Substitutions in a minibinder modelled against a Rhizoctonia solani protein

The starting design was a 63-residue minibinder whose two helices, joined by an acidic loop, lay against a largely helical surface of a fungal Zn(2)-Cys(6) binuclear cluster domain protein from Rhizoctonia solani AG-3. The target sequence may represent a single domain of that protein. All structures and binding effects came from generating and evaluating computer models, not from measurement.

Target sequence: MYFTFLTVDIVPGYVRLRKALPSFLHLVGADSTLYSEHPNGNLFVSLPRTLGVPRNELKRFLMYDTATALVLGIPPLVEYGYDGECHPASHGLEWIHGTPLTLVQAIAQVNSWRAGSRVPLNDWRVLEGRVLAWEPGPIVPDDENPGTGDVARLAVQESWRHAVLIYIYMGMWSFIS

Starting design: MDEEERKLLRQALRRGPISKLKEYEDYIEEYIADYDEDDDDDDDYFIWALMLLSIIRKFIKAL

Predicted complex (target, then binder):
Amino acid sequence: MYFTFLTVDIVPGYVRLRKALPSFLHLVGADSTLYSEHPNGNLFVSLPRTLGVPRNELKRFLMYDTATALVLGIPPLVEYGYDGECHPASHGLEWIHGTPLTLVQAIAQVNSWRAGSRVPLNDWRVLEGRVLAWEPGPIVPDDENPGTGDVARLAVQESWRHAVLIYIYMGMWSFIS
Amino acid sequence: MDEEERKLLRQALRRGPISKLKEYEDYIEEYIADYDEDDDDDDDYFIWALMLLSIIRKFIKAL
Repeated sequence: MYFTFLTVDIVPGYVRLRKALPSFLHLVGADSTLYSEHPNGNLFVSLPRTLGVPRNELKRFLMYDTATALVLGIPPLVEYGYDGECHPASHGLEWIHGTPLTLVQAIAQVNSWRAGSRVPLNDWRVLEGRVLAWEPGPIVPDDENPGTGDVARLAVQESWRHAVLIYIYMGMWSFIS
Repeated sequence: MDEEERKLLRQALRRGPISKLKEYEDYIEEYIADYDEDDDDDDDYFIWALMLLSIIRKFIKAL
């Protein structure tokens, strides 16, 4: 479903995201390494482990749930946990647009902080350091095209870095409602 | 947080990160306008760029 996340209106995309939630949970629930249980019986989904599975539909849901929560200022649909390692052999992590893993984890932790989540969260200075050190994957070589495309891709990558830094600072200083 | 702290934070964000986002907004809009829908490998990147533009506009409006 393409979009329909129109450039300035993501409310219809949120409705579709909510409709995808049962399928997401079914796929995660099929693999007990991807979720854990709070002592009170509520479940949370491991964000790094789930991003490490070679299933693009899981990655897309995580990215959209995380970014939509930022844009709308609402809790994410899923409660995430951040303990664990993203598996290095996951193929989605080596492609250029897979490099947002660092950014997705940072945004998701700020979302969890704003939502009052009790899962362990990294200190904001750790998140800041990771975002500042984030190296986007190599831009696909354009063998002879002098690219407005290359400049635009760099602009997208650096804009994500700055947007995530803004979110960290505002979220951790209690400015974002 | 008191009002003076909020004012200082807004000023710092306007001078630094917000100024960077305003600088890049036109390039992101151009990327989105030029996107070739037939390229399967770029679909996620395109959708991610659309979400980025929404975030940029939200932050610019808020600050």

The binder's first helix followed the target from Val151 to Ile166, presenting Pro17, Ile18, Lys20, Leu21, Tyr24, Tyr27, Ile28 and Tyr31. Its second helix set Trp48, Met51, Leu52, Ile55 and Phe59 against a mostly hydrophobic surface that included target Tyr64, Ala67, Val71, Val156 and Trp160. Binder Asp42 and Asp44 formed salt bridges with target Arg153 and Arg60, respectively. Each variant was made from, and compared with, the best design up to that point, termed the baseline. All substitutions refer to binder positions.

The p.Glu37Ile/p.Asp41Tyr variant left predicted binding essentially unchanged. Both positions lay in the connecting loop, and neither engaged the target consistently before or after substitution. Larger hydrophobic surfaces evidently offered little where they had no partner, and the starting design remained the baseline.

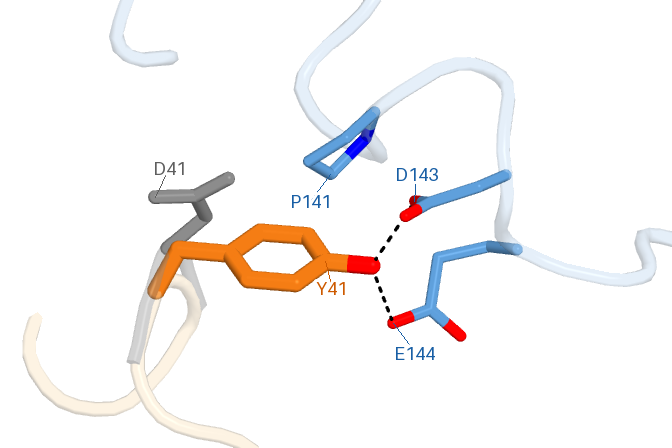
The p.Asp41Tyr site is shown with target Pro141, Asp143 and Glu144, with the old side chain in gray, the new one in orange and target residues in blue. Each close-up shows one of several predicted models, with close polar atoms joined by dashes; a bond that most other predictions lack is treated as absent in the text.

With p.Leu52Asp, predicted affinity was much lower. Leu52, in the second helix, had nestled against target Val156, Ser159 and Trp160, whereas the variant could not be placed reliably on the target. A carboxylate in this largely nonpolar site would probably give up its water without gaining a compensating charge.

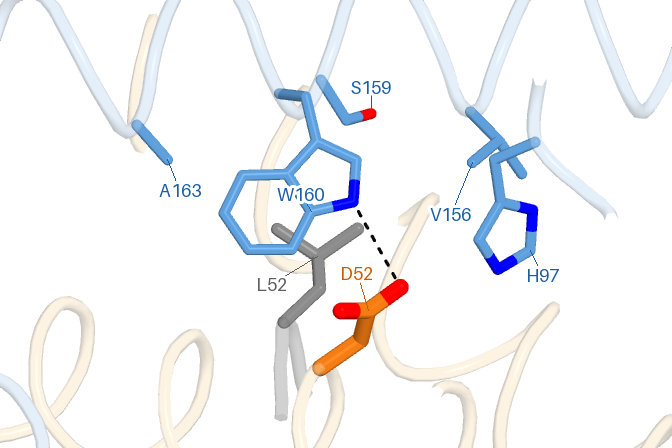
The p.Leu52Asp site is shown with target Val156, Ser159, Trp160 and Ala163.

The p.Leu21Pro substitution was predicted to destabilize the complex severely. Leu21 had extended from the first helix to target Ser159, His162 and Ile166, and no dependable binding arrangement emerged without it. Proline lacks both the reach of leucine and a backbone NH for helical hydrogen bonding, so lost packing and helix distortion could each have contributed.

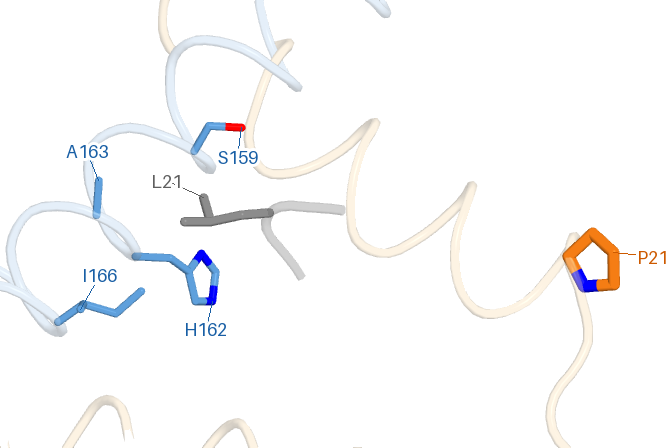
The p.Leu21Pro variant is overlaid on the earlier design's pose, beside target Ser159, His162 and Ile166.

The p.Leu13Thr/p.Asn-bearing variant, written in full as p.Leu13Thr/p.Leu52Asn, was expected to be a far weaker binder. Leu13, in the first helix, had only grazed target Ile166, Tyr169 and Met170, while Leu52 was firmly engaged, and the variant's position was uncertain. Polar asparagine may have suited the Leu52 site as poorly as aspartate, although threonine's share was not isolated.

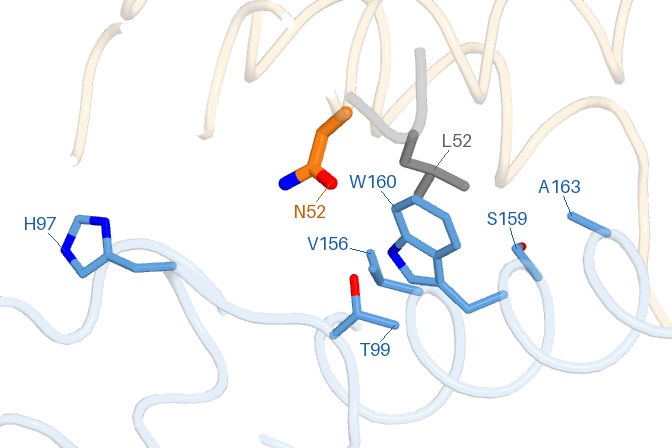
The p.Leu52Asn site is shown with target Val156, Ser159 and Trp160.

Predicted binding was much weaker for p.Met1Trp/p.Leu21Ser. The terminal Met1 had rested against target Trp173, but the variant yielded no trustworthy complex in which to assess its replacement. Small, polar serine would leave much of the Leu21 site unfilled, a plausible cause that could not be separated from the effect of tryptophan.

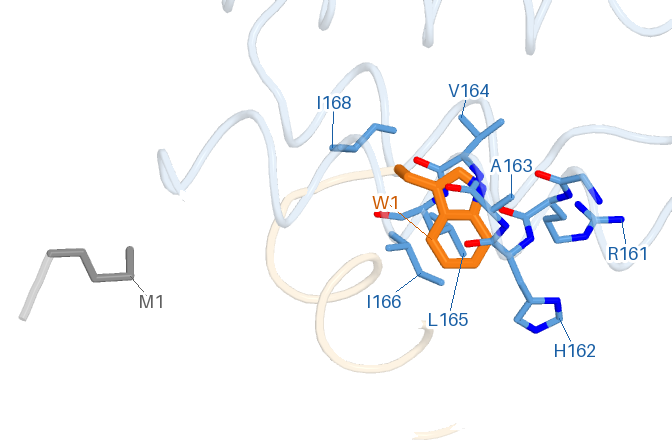
The variant containing p.Met1Trp is overlaid on the earlier design's pose, with target residues including Trp160, His162, Leu165 and Ile166.

For p.Lys20Ser/p.Leu52Phe, predicted affinity fell sharply. Lys20 had lain along target His162, and the modelled placement of this variant was also unreliable. Phenylalanine preserved hydrophobicity at position 52, but its rigid ring may have fitted poorly beside target Val156 and Trp160. This suggested that shape mattered as well as polarity, though shortening Lys20 could also have been responsible.

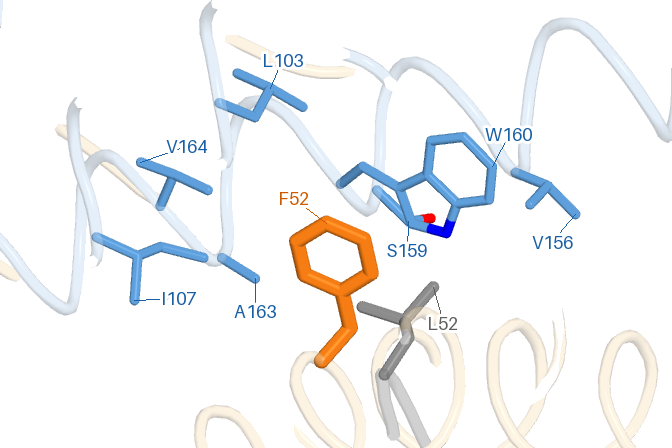
The p.Leu52Phe site is shown with target Val156, Ser159, Trp160 and Ala163.

The p.Leu21Gln variant was expected to bind far more weakly. No well-defined complex replaced the one in which Leu21 met target Ser159, His162 and Ile166. Because glutamine is comfortable in helices and long enough to span the site, the result pointed to a need for leucine's branched, nonpolar surface.

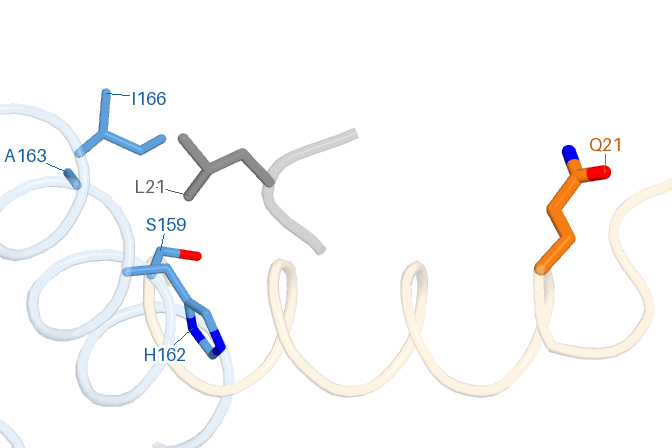
The p.Leu21Gln variant is overlaid on the earlier design's pose, beside target Ser159, His162 and Ile166.

The p.Asp44Ser substitution had little effect on predicted affinity. Asp44, near the start of the second helix, had paired with target Arg60 and touched target His97; serine kept only a faint contact with the histidine. The salt bridge apparently contributed little net stability, as is common where water competes for both charges. The baseline was still the starting design.

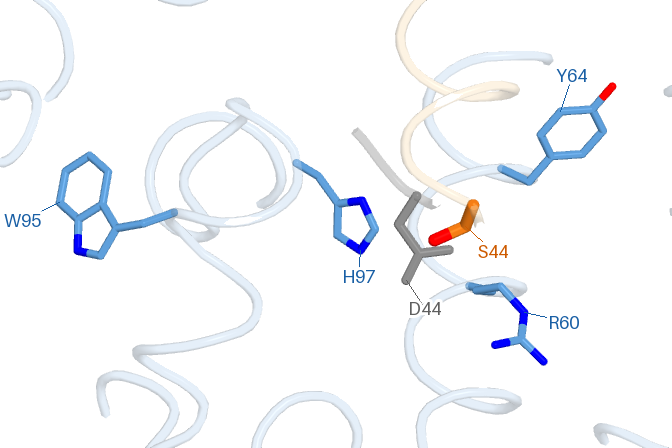
The p.Asp44Ser site is shown with target Arg60, Tyr64, Trp95 and His97.

The p.Trp48Leu substitution was predicted to stabilize the complex. Tryptophan had contacted target Met63, Ala67, Pro100, Val104 and Trp160, whereas leucine met only target Met63 and Tyr64. Nearby, binder Asp44 gained contact with target Tyr64 and binder Met51 with target Val71, although binder Leu50 and Phe59 lost some packing. The smaller side chain may have let the second helix settle more comfortably despite touching less of the target itself. This variant became the baseline.

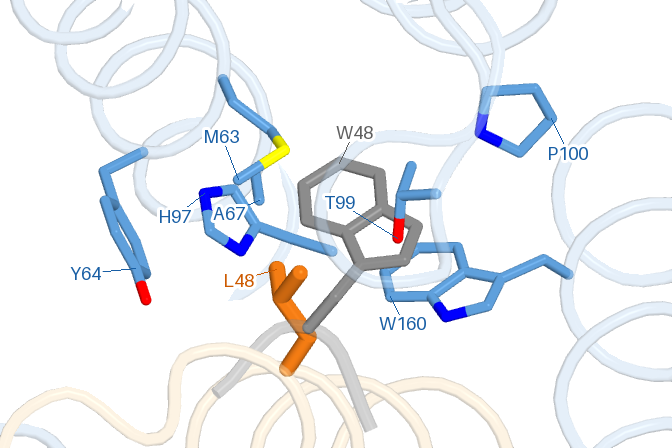
The p.Trp48Leu site is shown with target Met63, Tyr64, Ala67, Pro100 and Trp160.

Predicted binding was weaker with p.Met51Pro/p.Ile56Ser. Met51 had spanned target Tyr64, Ala67 and Val71, but proline retained only the tyrosine, and serine lost the light contact of Ile56 with target Ser159. Binder Asp44 and Leu48 also disengaged from target Tyr64. Disturbance of the second helix by proline was a reasonable explanation, although neither substitution was tested alone.

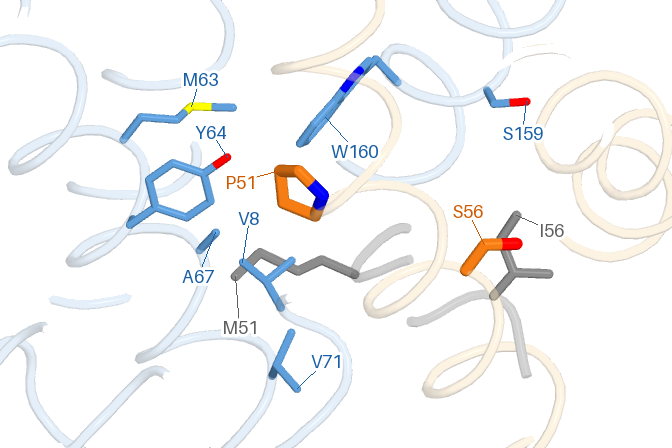
The p.Met51Pro/p.Ile56Ser sites are shown with target Tyr64, Ala67, Val71 and Ser159.

The p.Lys20Asn/p.Met51Trp variant was predicted to destabilize the complex greatly. Tryptophan kept the methionine's partners and added target Leu6 and Thr68, while asparagine lost the contact of Lys20 with target His162. The binder shifted, separating its Leu21 from target Ser159 and His162 and its Leu9 from target Trp173. The bulky ring may have displaced the binder, or the shorter residue 20 may have loosened the first helix. Neither replacement of Met51 had been part of an improvement, consistent with a site suited to a flexible side chain of moderate size.

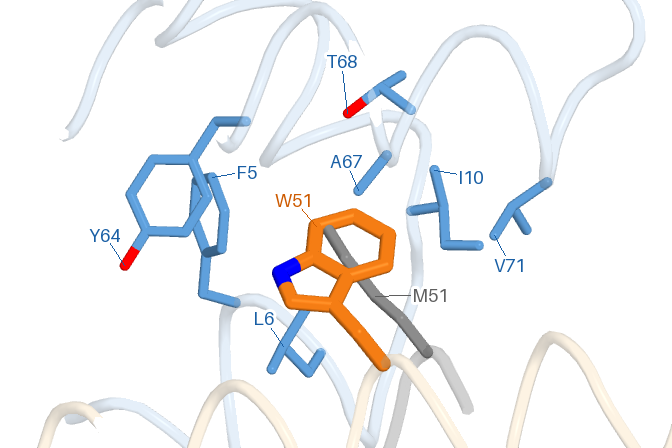
The p.Met51Trp site is shown with target Leu6, Tyr64, Ala67, Thr68 and Val71.

With p.Leu21Asp/p.Glu37Asp, predicted affinity was far lower. The variant had no reliable docking position. Glu37 had merely brushed target Phe5 and its replacement was conservative, so the likelier cause was putting a charge where Leu21 had met target Ser159, His162 and Ile166. That inference agreed with the other replacements of this leucine.

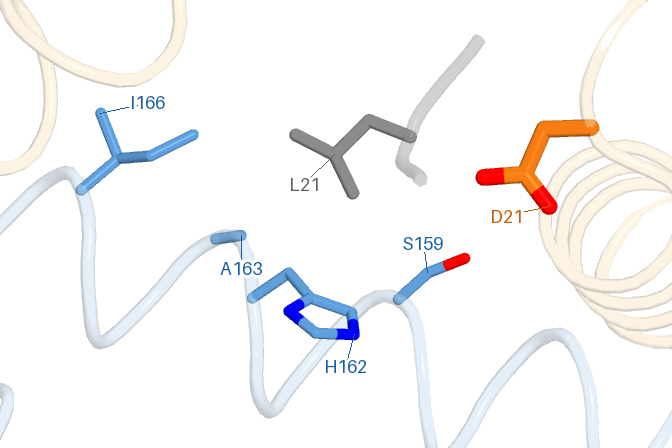
The variant containing p.Leu21Asp is overlaid on the earlier design's pose, beside target Ser159, His162 and Ile166.

The p.Pro17His/p.Lys58Gln variant was expected to be a stronger binder. Pro17 had contacted only target Ile166; histidine kept that contact, reached target Leu165 and hydrogen-bonded to target His162. At position 58, loose contacts around target Val71 narrowed to that residue alone. The binder shifted, and its Leu8 met target Met170 and Trp173 as its Leu9 left the latter. Histidine's added interactions and the removal of a helical proline offered a plausible explanation, but glutamine's contribution was unresolved. Both substitutions entered the baseline.

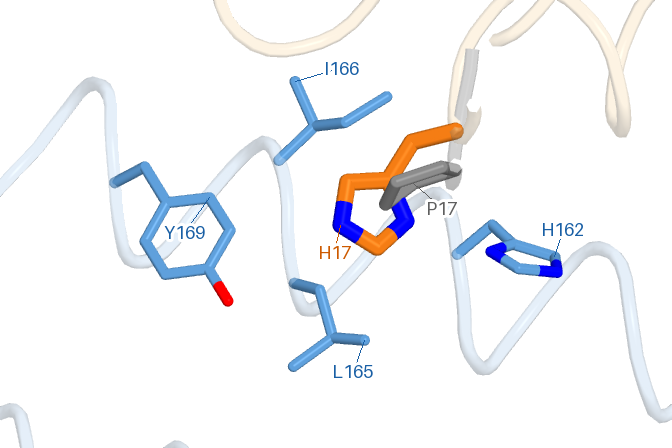
The p.Pro17His site is shown with target His162, Leu165, Ile166 and Tyr169.

Predicted affinity was higher for p.Phe59Gln/p.Lys61Glu. Near the end of the second helix, Phe59 had contacted target Ala163, Ile166 and Met170. Glutamine gave up the methionine but kept the others and hydrogen-bonded to the backbone of target Ala163. Position 61 made no consistent contact with either side chain. The binder moved again, bringing its Arg10, Leu13 and Arg14 against target Trp173, Tyr169 and Met170, respectively, while its Leu8 disengaged. The new hydrogen bond and reseated first helix may have accounted for the gain, which could not be assigned to one substitution. Both were carried forward.

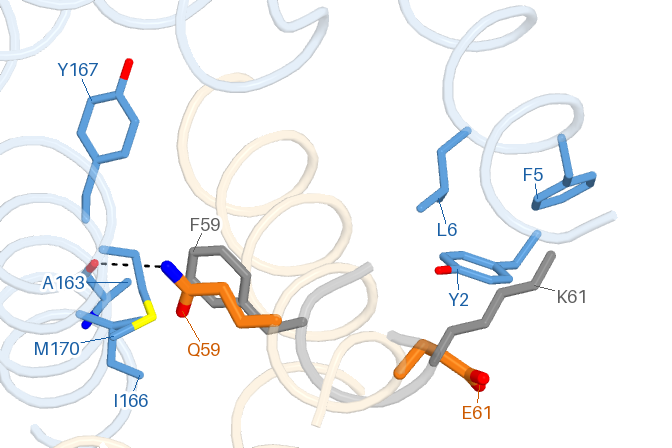
The p.Phe59Gln/p.Lys61Glu sites are shown with target residues including Ala163, Ile166, Tyr167 and Met170.

For p.Arg6Pro/p.Ala62Leu, predicted binding was much weaker. Arg6 had skimmed target Trp173 and Ile176, and proline sat more closely against the tryptophan, while position 62 stayed clear of the target. In the shifted complex, however, binder Arg14 left target Met170 and binder His17 lost its hydrogen bond and packing with target His162. Proline may have distorted the first helix, although an effect of leucine could not be excluded.

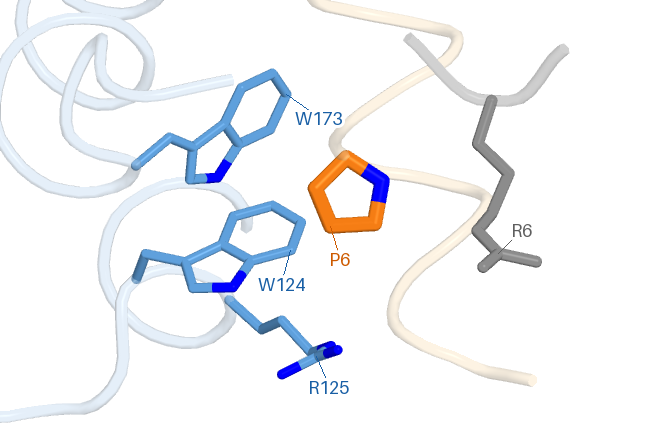
The p.Arg6Pro site is shown with target Trp124, Arg125 and Trp173, with the old binder overlaid on the new pose.

The p.Arg14Lys/p.Ile56Met variant was expected to be a far weaker binder. Lysine preserved the contact of Arg14 with target Met170, and methionine exchanged a marginal contact with target Ala163 for one with target Ser159. These small differences did not explain so large a loss.

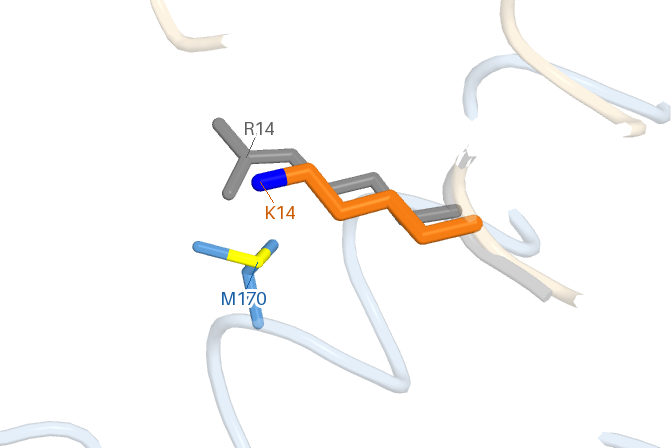
The p.Arg14Lys site is shown with target Met170.

The best design overall was p.Pro17His/p.Trp48Leu/p.Lys58Gln/p.Phe59Gln/p.Lys61Glu. Its interface was modelled with confidence, and its predicted binding was far stronger than that of the starting design.

Final design: MDEEERKLLRQALRRGHISKLKEYEDYIEEYIADYDEDDDDDDDYFILALMLLSIIRQQIEAL

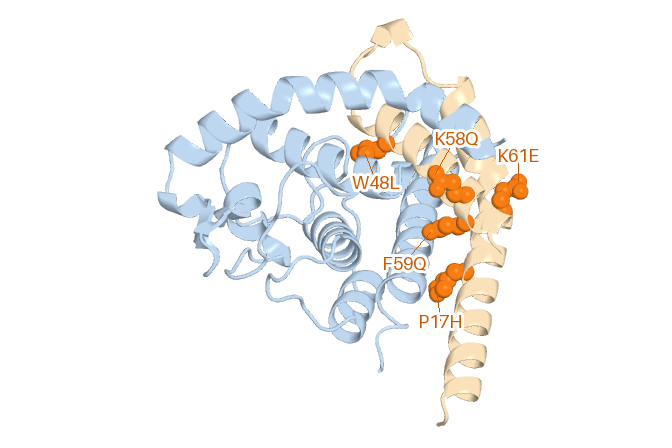
The whole final complex is shown with the target in pale blue, the binder in pale orange and side chains that differ from the starting design as orange spheres.

Overall, the predictions favored a closely fitted aliphatic core: binder Leu21 against target Ser159 and His162, and binder Leu52 against target Val156, Ser159 and Trp160. Every variant replacing either leucine had much lower predicted affinity. Beside target Tyr64, they favored leucine over tryptophan at binder position 48 and retention of Met51. Around this core, the preferred design used polar side chains that both packed and hydrogen-bonded, His17 with target His162 and Gln59 with the backbone of target Ala163, although each arrived with a second substitution. Its first helix also lay against target Tyr169, Met170 and Trp173. The tested changes to loop positions 37 and 41 and to the Asp44 salt bridge offered no predicted benefit. The predictions argued against polar or charged replacements for the core leucines, new prolines within the helices and, less certainly, large aromatic rings at positions 51 and 52.